Reading an antibody interface on a tyrocidine synthase carrier domain

The target is a carrier domain of tyrocidine synthase 3 from Brevibacillus parabrevis: APRNATEQQLAAIWQEVLGVEPIGITDQFFELGGHSLKATLLIAKVYEYMQIELPLNLIFQYPTIEKVADFITHKR

The starting design is an antibody Fv: VH: QVQLVQSGAEVKKPGASVKVSCKAFGYTFTDYLIHWVRQAPGQGLEWVGWIFPEDGETNYAQKFQGRVTMTRDTSISTAYMELSRLRSDDTAVYYCARFSPVPLGFDIWGQGTMVTVSS VL: DIQMTQSPSSVSASVGDRVTIACRASESVGTYLNWYQQRPGKAPQLLIYAAKRLHSGVPSRFSGSGSGTDFTLTINSLQPEDFATYYCQQIKDDPLTFGGGTKLEIK

Here is the predicted structure of the unmutated complex.
């Protein structure tokens, strides 16, 4: 379950892009039906909602909400 | 200046294959999907598929499964689309396009490559 | 596959007119809907993304609206350079299908 506002925002984005509910913060993007097209949609939504521009390859390195949220928090 | 430059026009006979190239300039080639879209003369746009240059992952429209192969050479920032067992209704302009997350869409297109299949 | 139906297939209008082009998806695509402009002999160019957002450099006379299954492109105060064919495209799911196109002819 999401633990903070960043994880809550990312969970909503994950659910919109993947069309899957519920989404746990440790669920693997690519095991939930993600692929490179969906990853691009995800990056677009993160930019739209959070004003953060992430590289596409980040999702391959950090394929969970928890890890992406940690990256965003430490980048700030 | 960000651009995609495609190889020149091709004339082929039915049953042959064609391989179209798409060279990327001015951006990091491996950061974006490349899509291929074709347009028969006087007709609309038809999606063929995509490749992710970083790892070579592809997805093709069902209509082209078994006849299309998309590849890339990251050392020269070039994507390729090969279409085999050509027939006359494959005559079209073939475009490559970059799929960007910001703006979300095909923000950069190649100039197109005319492929003519005639007996 | 998500089918995209575009209407009308062609339209003639005068400079200064307002033109509306419709696009309908066979199932919901949310706001994952783009519009492209293709001038004769040229590659398509991104015009509108996310149903309503103008791409950089696109004049404000262009606007997009809609979500789900029904979308429109509106051109206010047509200019001679707007003579082109316009395509909608859903980008929600593979295959990324296009509408059949609308050819805009300036009288």
């Amino acid at each position: 379950a999401p633990r903070n506002a960043t994880e809550q925002q990312l969970a909503a984005i994950w659910q919109e892009v993947l069309g899957v509910e519920p989404i746990g913060i440790t669920d693997q993007f690519f095991e939930l039906g993600g692929h490179s097209l969906k990853a691009t949609l995800l990056i677009a939504k993160v930019y739209e909602y959070m004003q953060i521009e992430l590289p596409l390859n980040l999702i391959f390195q950090y394929p969970t909400i928890e890890k992406v949220a940690d990256f965003i928090t430490h980048k700030r | 200046q960000v651009q995609l430059v495609q190889s020149g026009a091709e004339v082929k006979k039915p049953g042959a294959s064609v391989k179209v190239s798409c060279k990327a300039f001015g951006y990091t080639f491996t950061d974006y999907l490349i899509h291929w879209v074709r347009q028969a003369p006087g007709q609309g746009l038809e999606w063929v598929g995509w490749i992710f240059p970083e790892d070579g992952e592809t997805n093709y429209a069902q209509k082209f499964q078994g006849r299309v192969t998309m590849t890339r050479d990251t050392s020269i920032s070039t994507a390729y689309m090969e279409l085999s067992r050509l027939r006359s209704d494959d005559t079209a302009v073939y475009y490559c396009a970059r799929f960007s997350p910001v703006p979300l869409g095909f923000d950069i297109w190649g100039q197109g490559t005319m492929v003519t299949v005639s007996s | 596959d998500i089918q995209m139906t575009q209407s009308p297939s062609s339209v003639s209008a005068s400079v200064g007119d307002r033109v509306t082009i419709a696009c309908r998806a066979s199932e919901s695509v949310g706001t994952y809907l783009n519009w492209y402009q293709q001038r004769p002999g040229k590659a398509p160019q991104l015009l509108i993304y996310a149903a309503k957002r103008l791409h950089s450099g696109v004049p404000s006379r262009f606007s997009g609206s809609g979500s789900g299954t029904d979308f429109t492109l509106t051109i206010n105060s047509l200019q001679p350079e707007d003579f082109a064919t316009y395509y909608c495209q859903q980008i929600k799911d593979d295959p990324l299908t296009f509408g059949g196109g609308t050819k805009l002819e300036i009288k």

The structures here are modelled, and every effect on binding is a prediction drawn from them, not a measurement. Numbering is sequential along each chain. Binder residues are marked VH or VL, and unmarked residues are the target's.

The Fv sits on a mostly helical surface. VH Leu33 and VH Trp50 cover Ser36 and Leu37, VH Glu57 hydrogen-bonds to Ser36, and VH Phe52 spans Ser36, Leu56 and Phe60. CDR-H3 lies along the stretch from Leu37 to Tyr47. VL Leu96 meets Leu37, while VL Tyr32 rests against Leu41 and Lys45 and hydrogen-bonds to Glu16.

Problem: What does VH L104M do in CDR-H3?

Solution: Predicted binding is greatly reduced. Methionine touches Leu41 and Ala44 just as leucine does, so the contacts alone don't explain the drop. Branched leucine may fit this helix face better than a flexible chain, and it stays.

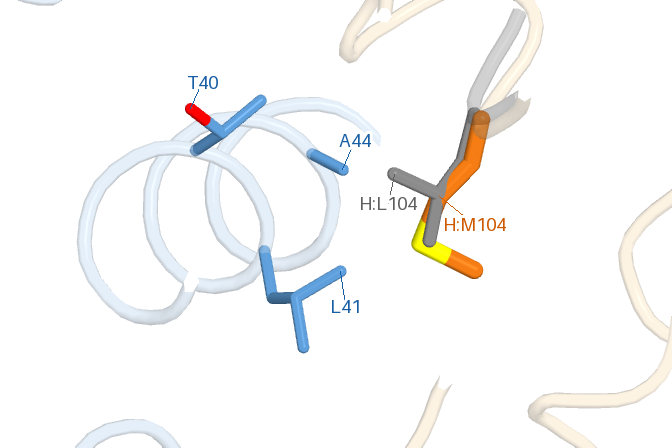
VH L104M, with the old side chain gray, the new one orange, and target Thr40, Leu41 and Ala44 blue. Only one of the repeated predictions is pictured each time, with dashes for its possible hydrogen bonds; the description keeps to bonds found in a majority of the models.

Problem: How does VH W50V, in CDR-H2, fare?

Solution: The modelled interaction gets slightly weaker. Valine loses tryptophan's contacts with Ser36 and Leu37, probably for lack of reach, and the hydrogen bond from VH Glu57 to Ser36 also goes. Tryptophan is retained.

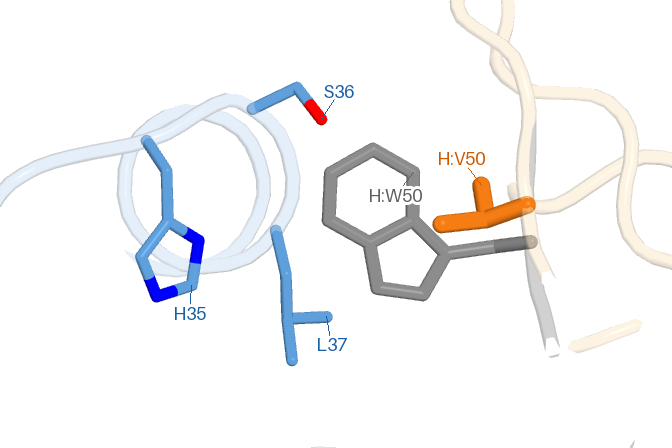
VH W50V beside target His35, Ser36 and Leu37.

Problem: What about VH W50T/F99W, across CDR-H2 and CDR-H3?

Solution: The pair is predicted to be neutral and is set aside. Threonine also loses Ser36 and Leu37. The new VH Trp99 keeps Leu37, gives up Leu41 and adds a hydrogen bond to Thr40, which may compensate.

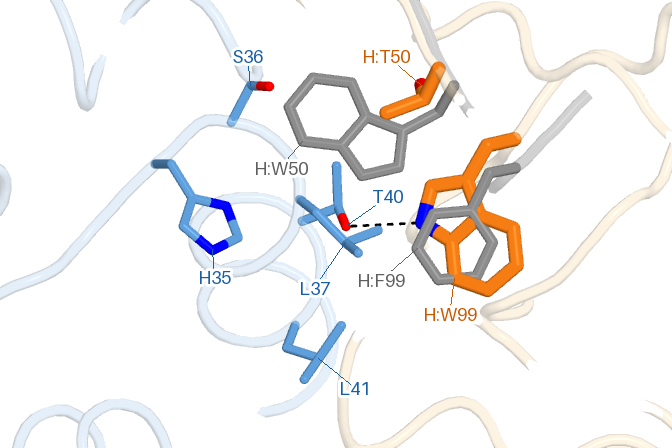
VH W50T/F99W with target Ser36, Leu37, Thr40 and Leu41.

Problem: What follows from VH E54Y/F99L, in the same loops?

Solution: Predicted binding is improved, making this the best design so far. Where glutamate has no stable contact, tyrosine lies against Asn57 and Phe60. Leucine keeps Thr40 but loses phenylalanine's contacts with Leu37 and Leu41. The new aromatic packing is a plausible cause, though neither edit is tested alone.

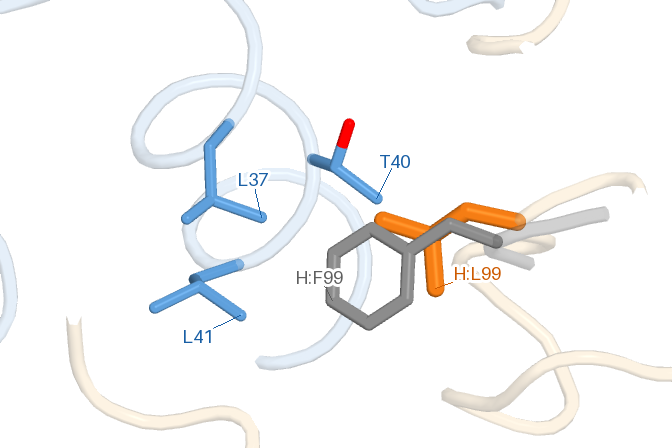
VH F99L near target Leu37, Thr40 and Leu41.

Problem: How does VH Y54F behave alongside VL K52S in CDR-L2?

Solution: Predicted binding is unchanged, and neither edit is kept. Phenylalanine still meets Asn57 and Phe60, suggesting that the ring matters more than the hydroxyl. Neither lysine nor serine at VL 52 holds a target contact.

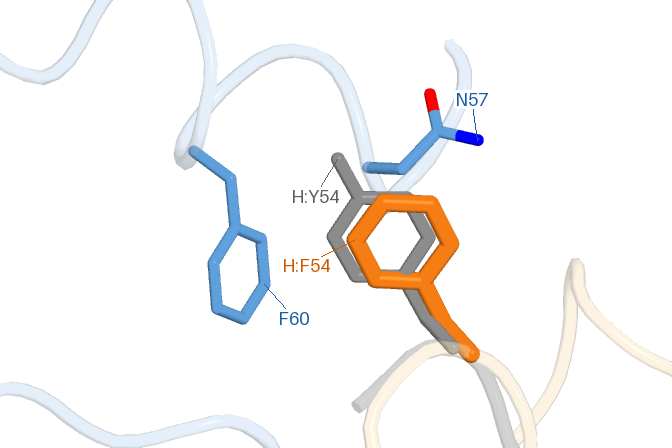
VH Y54F with target Asn57 and Phe60.

Problem: What happens with VL Y32T in CDR-L1?

Solution: The edit is predicted to be neutral. Tyrosine's packing against Leu41 and Lys45 disappears, so it seems to contribute little. The best design so far stands.

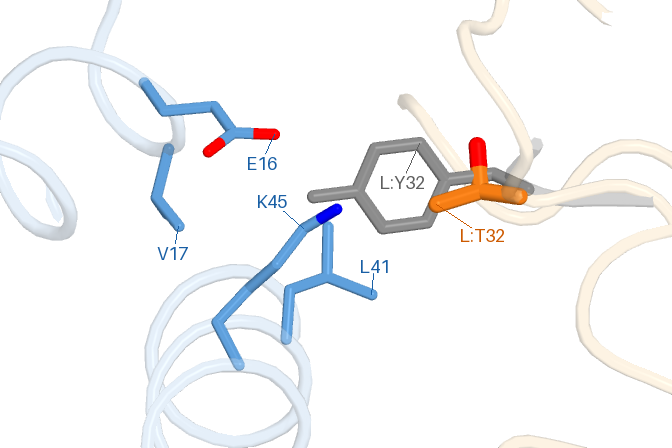
VL Y32T near target Glu16, Val17, Leu41 and Lys45.

Problem: What is the effect of VH F52N in CDR-H2?

Solution: The modelled interface improves slightly, and the edit is kept. Asparagine gives up the ring's contacts with Leu56 and Phe60 but hydrogen-bonds to Ser36, while VH Glu57 gains a bond to that serine's backbone. Ser36 appears to suit small polar partners.

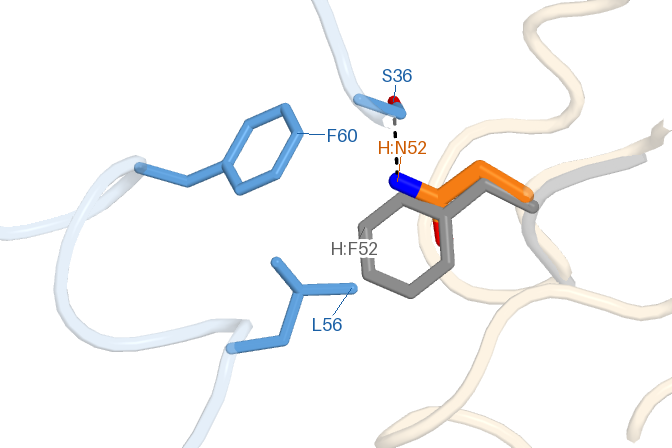
VH F52N among target Ser36, Leu56 and Phe60.

Problem: What does VH D31G do in CDR-H1?

Solution: Predicted binding stays about level, so the variant is not adopted. Aspartate only grazes Leu56 and Asn57, and glycine grazes Leu56, leaving little direct contact to lose.

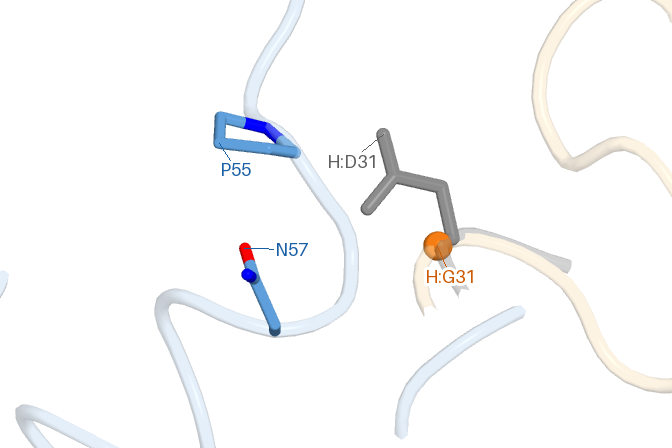
VH D31G near target Pro55 and Asn57.

Problem: And VH D31G together with VL D94N in CDR-L3?

Solution: The modelled interaction gets stronger, and both edits carry forward. Both positions remain peripheral, with VL 94 skimming His35 and Leu37. Elsewhere, VL Leu96 replaces VH Leu33 against Leu37. Since glycine alone is neutral, VL D94N seems to matter, by itself or in combination, but its contacts don't show why.

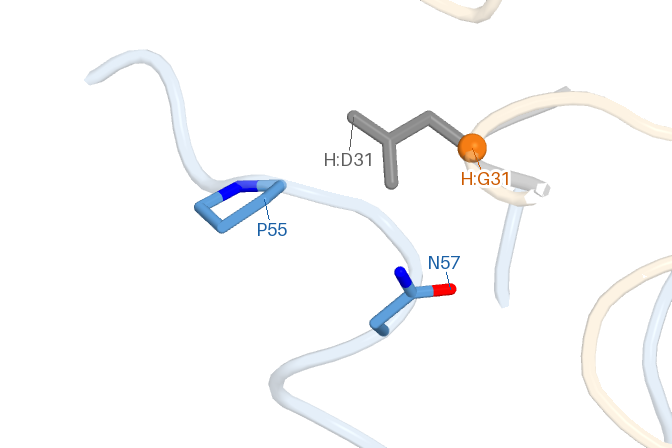
VH D31G, one edit of the pair, with target Pro55 and Asn57.

Problem: How does VL K92W, in CDR-L3, compare?

Solution: Predicted binding is unchanged, and lysine stays. Lysine brushes Leu37, Lys38 and Leu41, whereas tryptophan settles against Val17 and Leu41 and makes a backbone hydrogen bond to Lys38. More contact need not mean a better design.

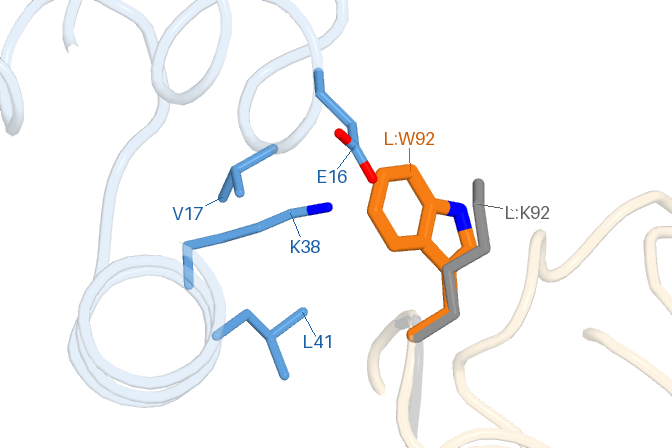
VL K92W with target Glu16, Val17, Lys38 and Leu41.

Problem: What comes of VH L33M in CDR-H1?

Solution: It is predicted to be neutral and is left out. Methionine keeps leucine's contact with Ser36 and adds Leu37, so either hydrophobic chain seems to serve.

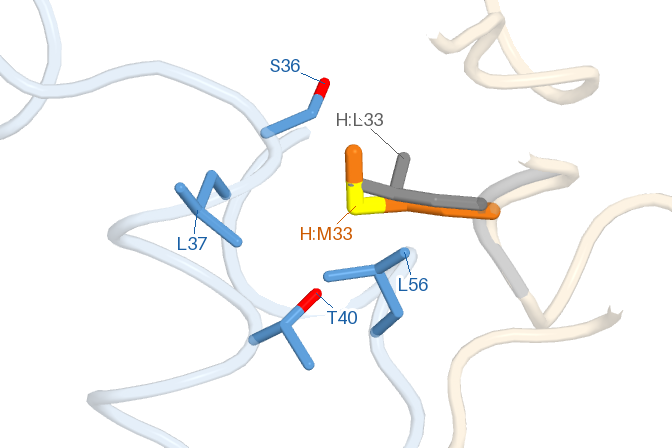
VH L33M beside target Ser36, Leu37, Thr40 and Leu56.

Problem: What about VH G31E with VL I91Y in CDR-L3?

Solution: The modelled interface deteriorates, and the pair is dropped. Both positions move from glancing contact to real packing, glutamate against Pro55 and tyrosine against Leu41, while VL Leu96 loses Leu37. Added charge or bulk could be responsible, and this variant cannot separate them.

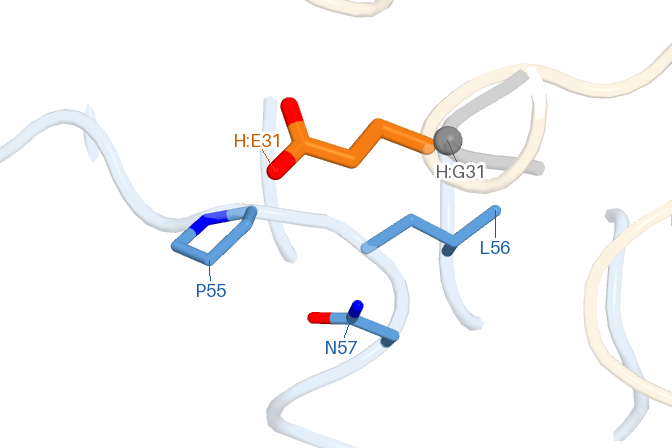
VH G31E with target Pro55, Leu56 and Asn57.

Problem: How does VH S100D, in CDR-H3, fare?

Solution: The modelled interaction holds steady, and serine remains. Both side chains only skim Thr40, so the charge probably has little to act on.

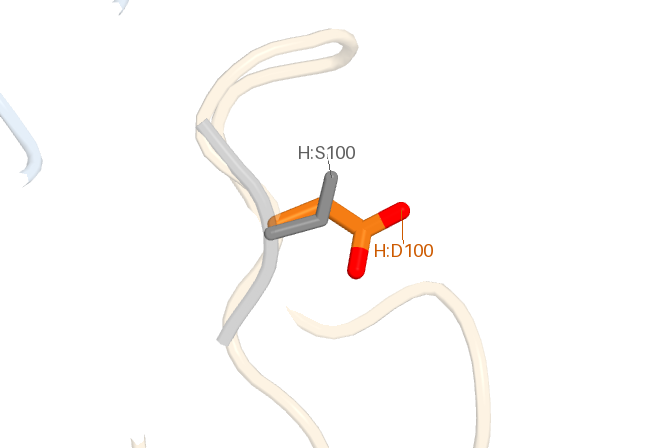
VH S100D, with no target residue close enough to draw.

Problem: What does VH D55V do in CDR-H2?

Solution: It is predicted to be slightly beneficial and joins the best design so far. Aspartate hardly meets Phe60, but valine sits against it, plausibly a better neighbor for a nonpolar ring. VH Tyr54 also gains a hydrogen bond to Gln61, and VH Glu57 contacts His35.

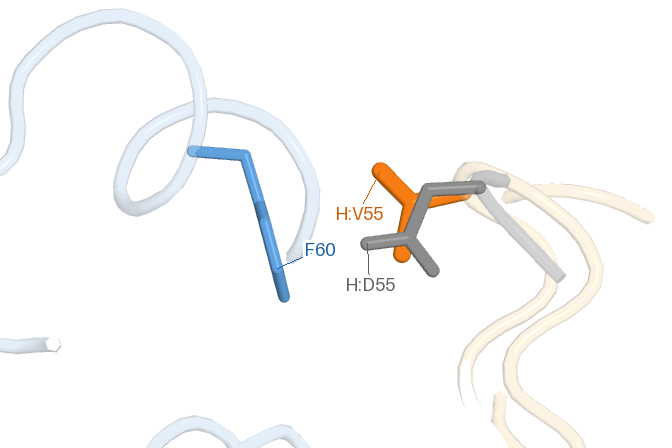
VH D55V beside target Phe60.

Problem: What happens when VH E57H, in CDR-H2, accompanies VL K92V?

Solution: Predicted binding is slightly reduced, so neither is kept. Histidine loses glutamate's contact with His35 and its hydrogen bonds to Ser36, while VL 92 stays marginal near Leu37 and Leu41. The lost bonds are the likelier cause, though not an isolated one.

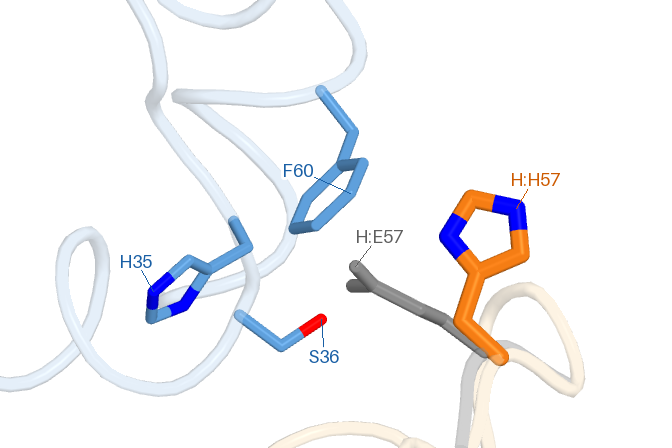
VH E57H with target His35, Ser36 and Phe60.

Problem: How does VH L99N/S100Q play out in CDR-H3?

Solution: Predicted binding is unchanged, and the pair is passed over. Leucine's packing against Thr40 gives way to asparagine's faint contact with Leu37 and Thr40, and glutamine, like serine, just brushes Thr40. These positions appear tolerant.

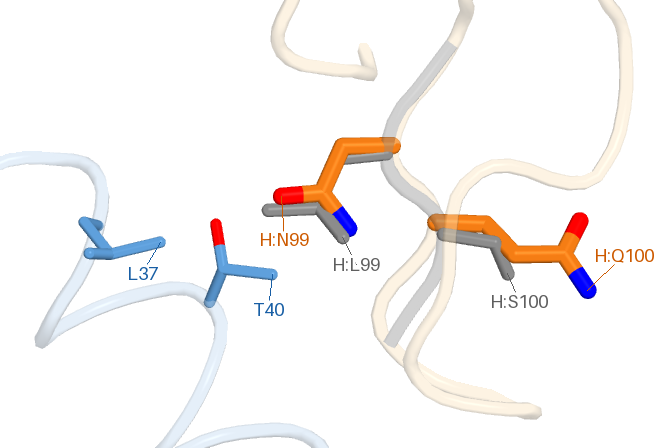
VH L99N/S100Q near target Leu37 and Thr40.

Problem: What is the effect of VH N52T?

Solution: The edit is predicted to be neutral, so asparagine stays. Threonine preserves the hydrogen bond to Ser36 and adds contact with Phe60, consistent with this site accepting either small polar residue.

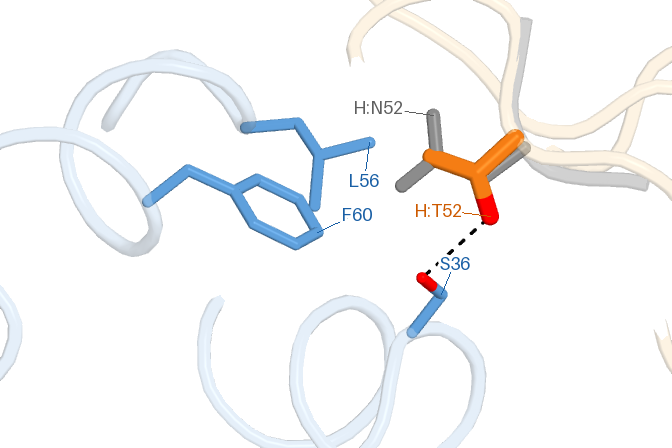
VH N52T among target Ser36, Leu56 and Phe60.

Problem: What does VH V55W/E57N do to CDR-H2?

Solution: The pair is predicted to be deleterious and is discarded. Tryptophan keeps Phe60 and reaches Phe30, but asparagine loses His35 and the hydrogen bonds to Ser36, and VH Trp50 loses Leu37. Removing glutamate may again be costly, although tryptophan's bulk could contribute.

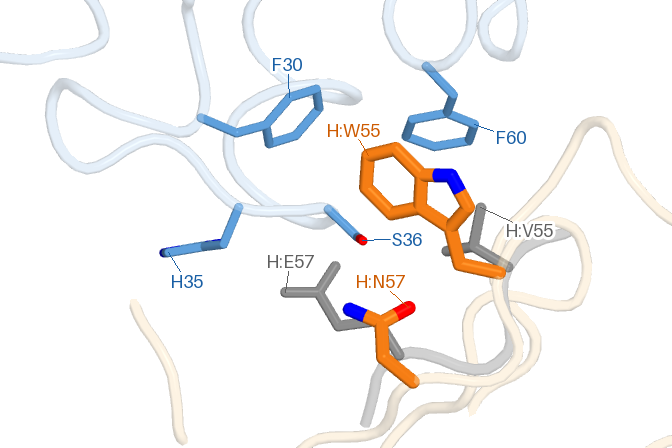
VH V55W/E57N with target Phe30, His35, Ser36 and Phe60.

The best design overall carries VH D31G/F52N/E54Y/D55V/F99L and VL D94N. Its interface is modelled with confidence, and its predicted binding is greatly improved over the start.

Its sequence is: VH: QVQLVQSGAEVKKPGASVKVSCKAFGYTFTGYLIHWVRQAPGQGLEWVGWINPYVGETNYAQKFQGRVTMTRDTSISTAYMELSRLRSDDTAVYYCARLSPVPLGFDIWGQGTMVTVSS VL: DIQMTQSPSSVSASVGDRVTIACRASESVGTYLNWYQQRPGKAPQLLIYAAKRLHSGVPSRFSGSGSGTDFTLTINSLQPEDFATYYCQQIKDNPLTFGGGTKLEIK

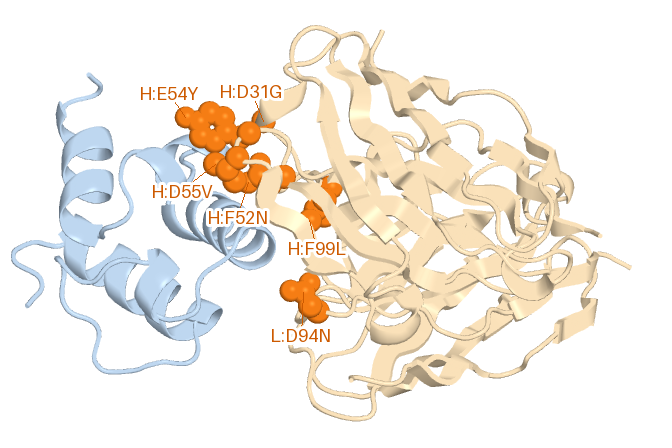
The final complex, with the target pale blue, the binder pale orange and side chains that differ from the start as orange spheres.

On this target, the predictions favor surrounding Ser36 with hydrogen-bond partners: a small polar residue at VH 52 and glutamate at VH 57, with VH Trp50 covering Ser36 and Leu37. Near Phe60, they favor an aromatic ring at VH 54 and a compact hydrophobic residue at VH 55. Along the helix, they favor VH Leu104 against Leu41 and Ala44. VH Pro101 and VH Val102 also line that helix, and VL Arg53 forms a salt bridge with Glu48, but no variant tests them. At the rim, the preferred combination is uncharged, with VH Gly31 and VL Asn94.

The models argue most strongly against methionine at VH 104, and mildly against shrinking VH Trp50 on its own. Both variants that replace VH Glu57 fare worse, as does VH Glu31 paired with VL Tyr91. Extra packing at VH 33 or VL 92 brings no predicted gain.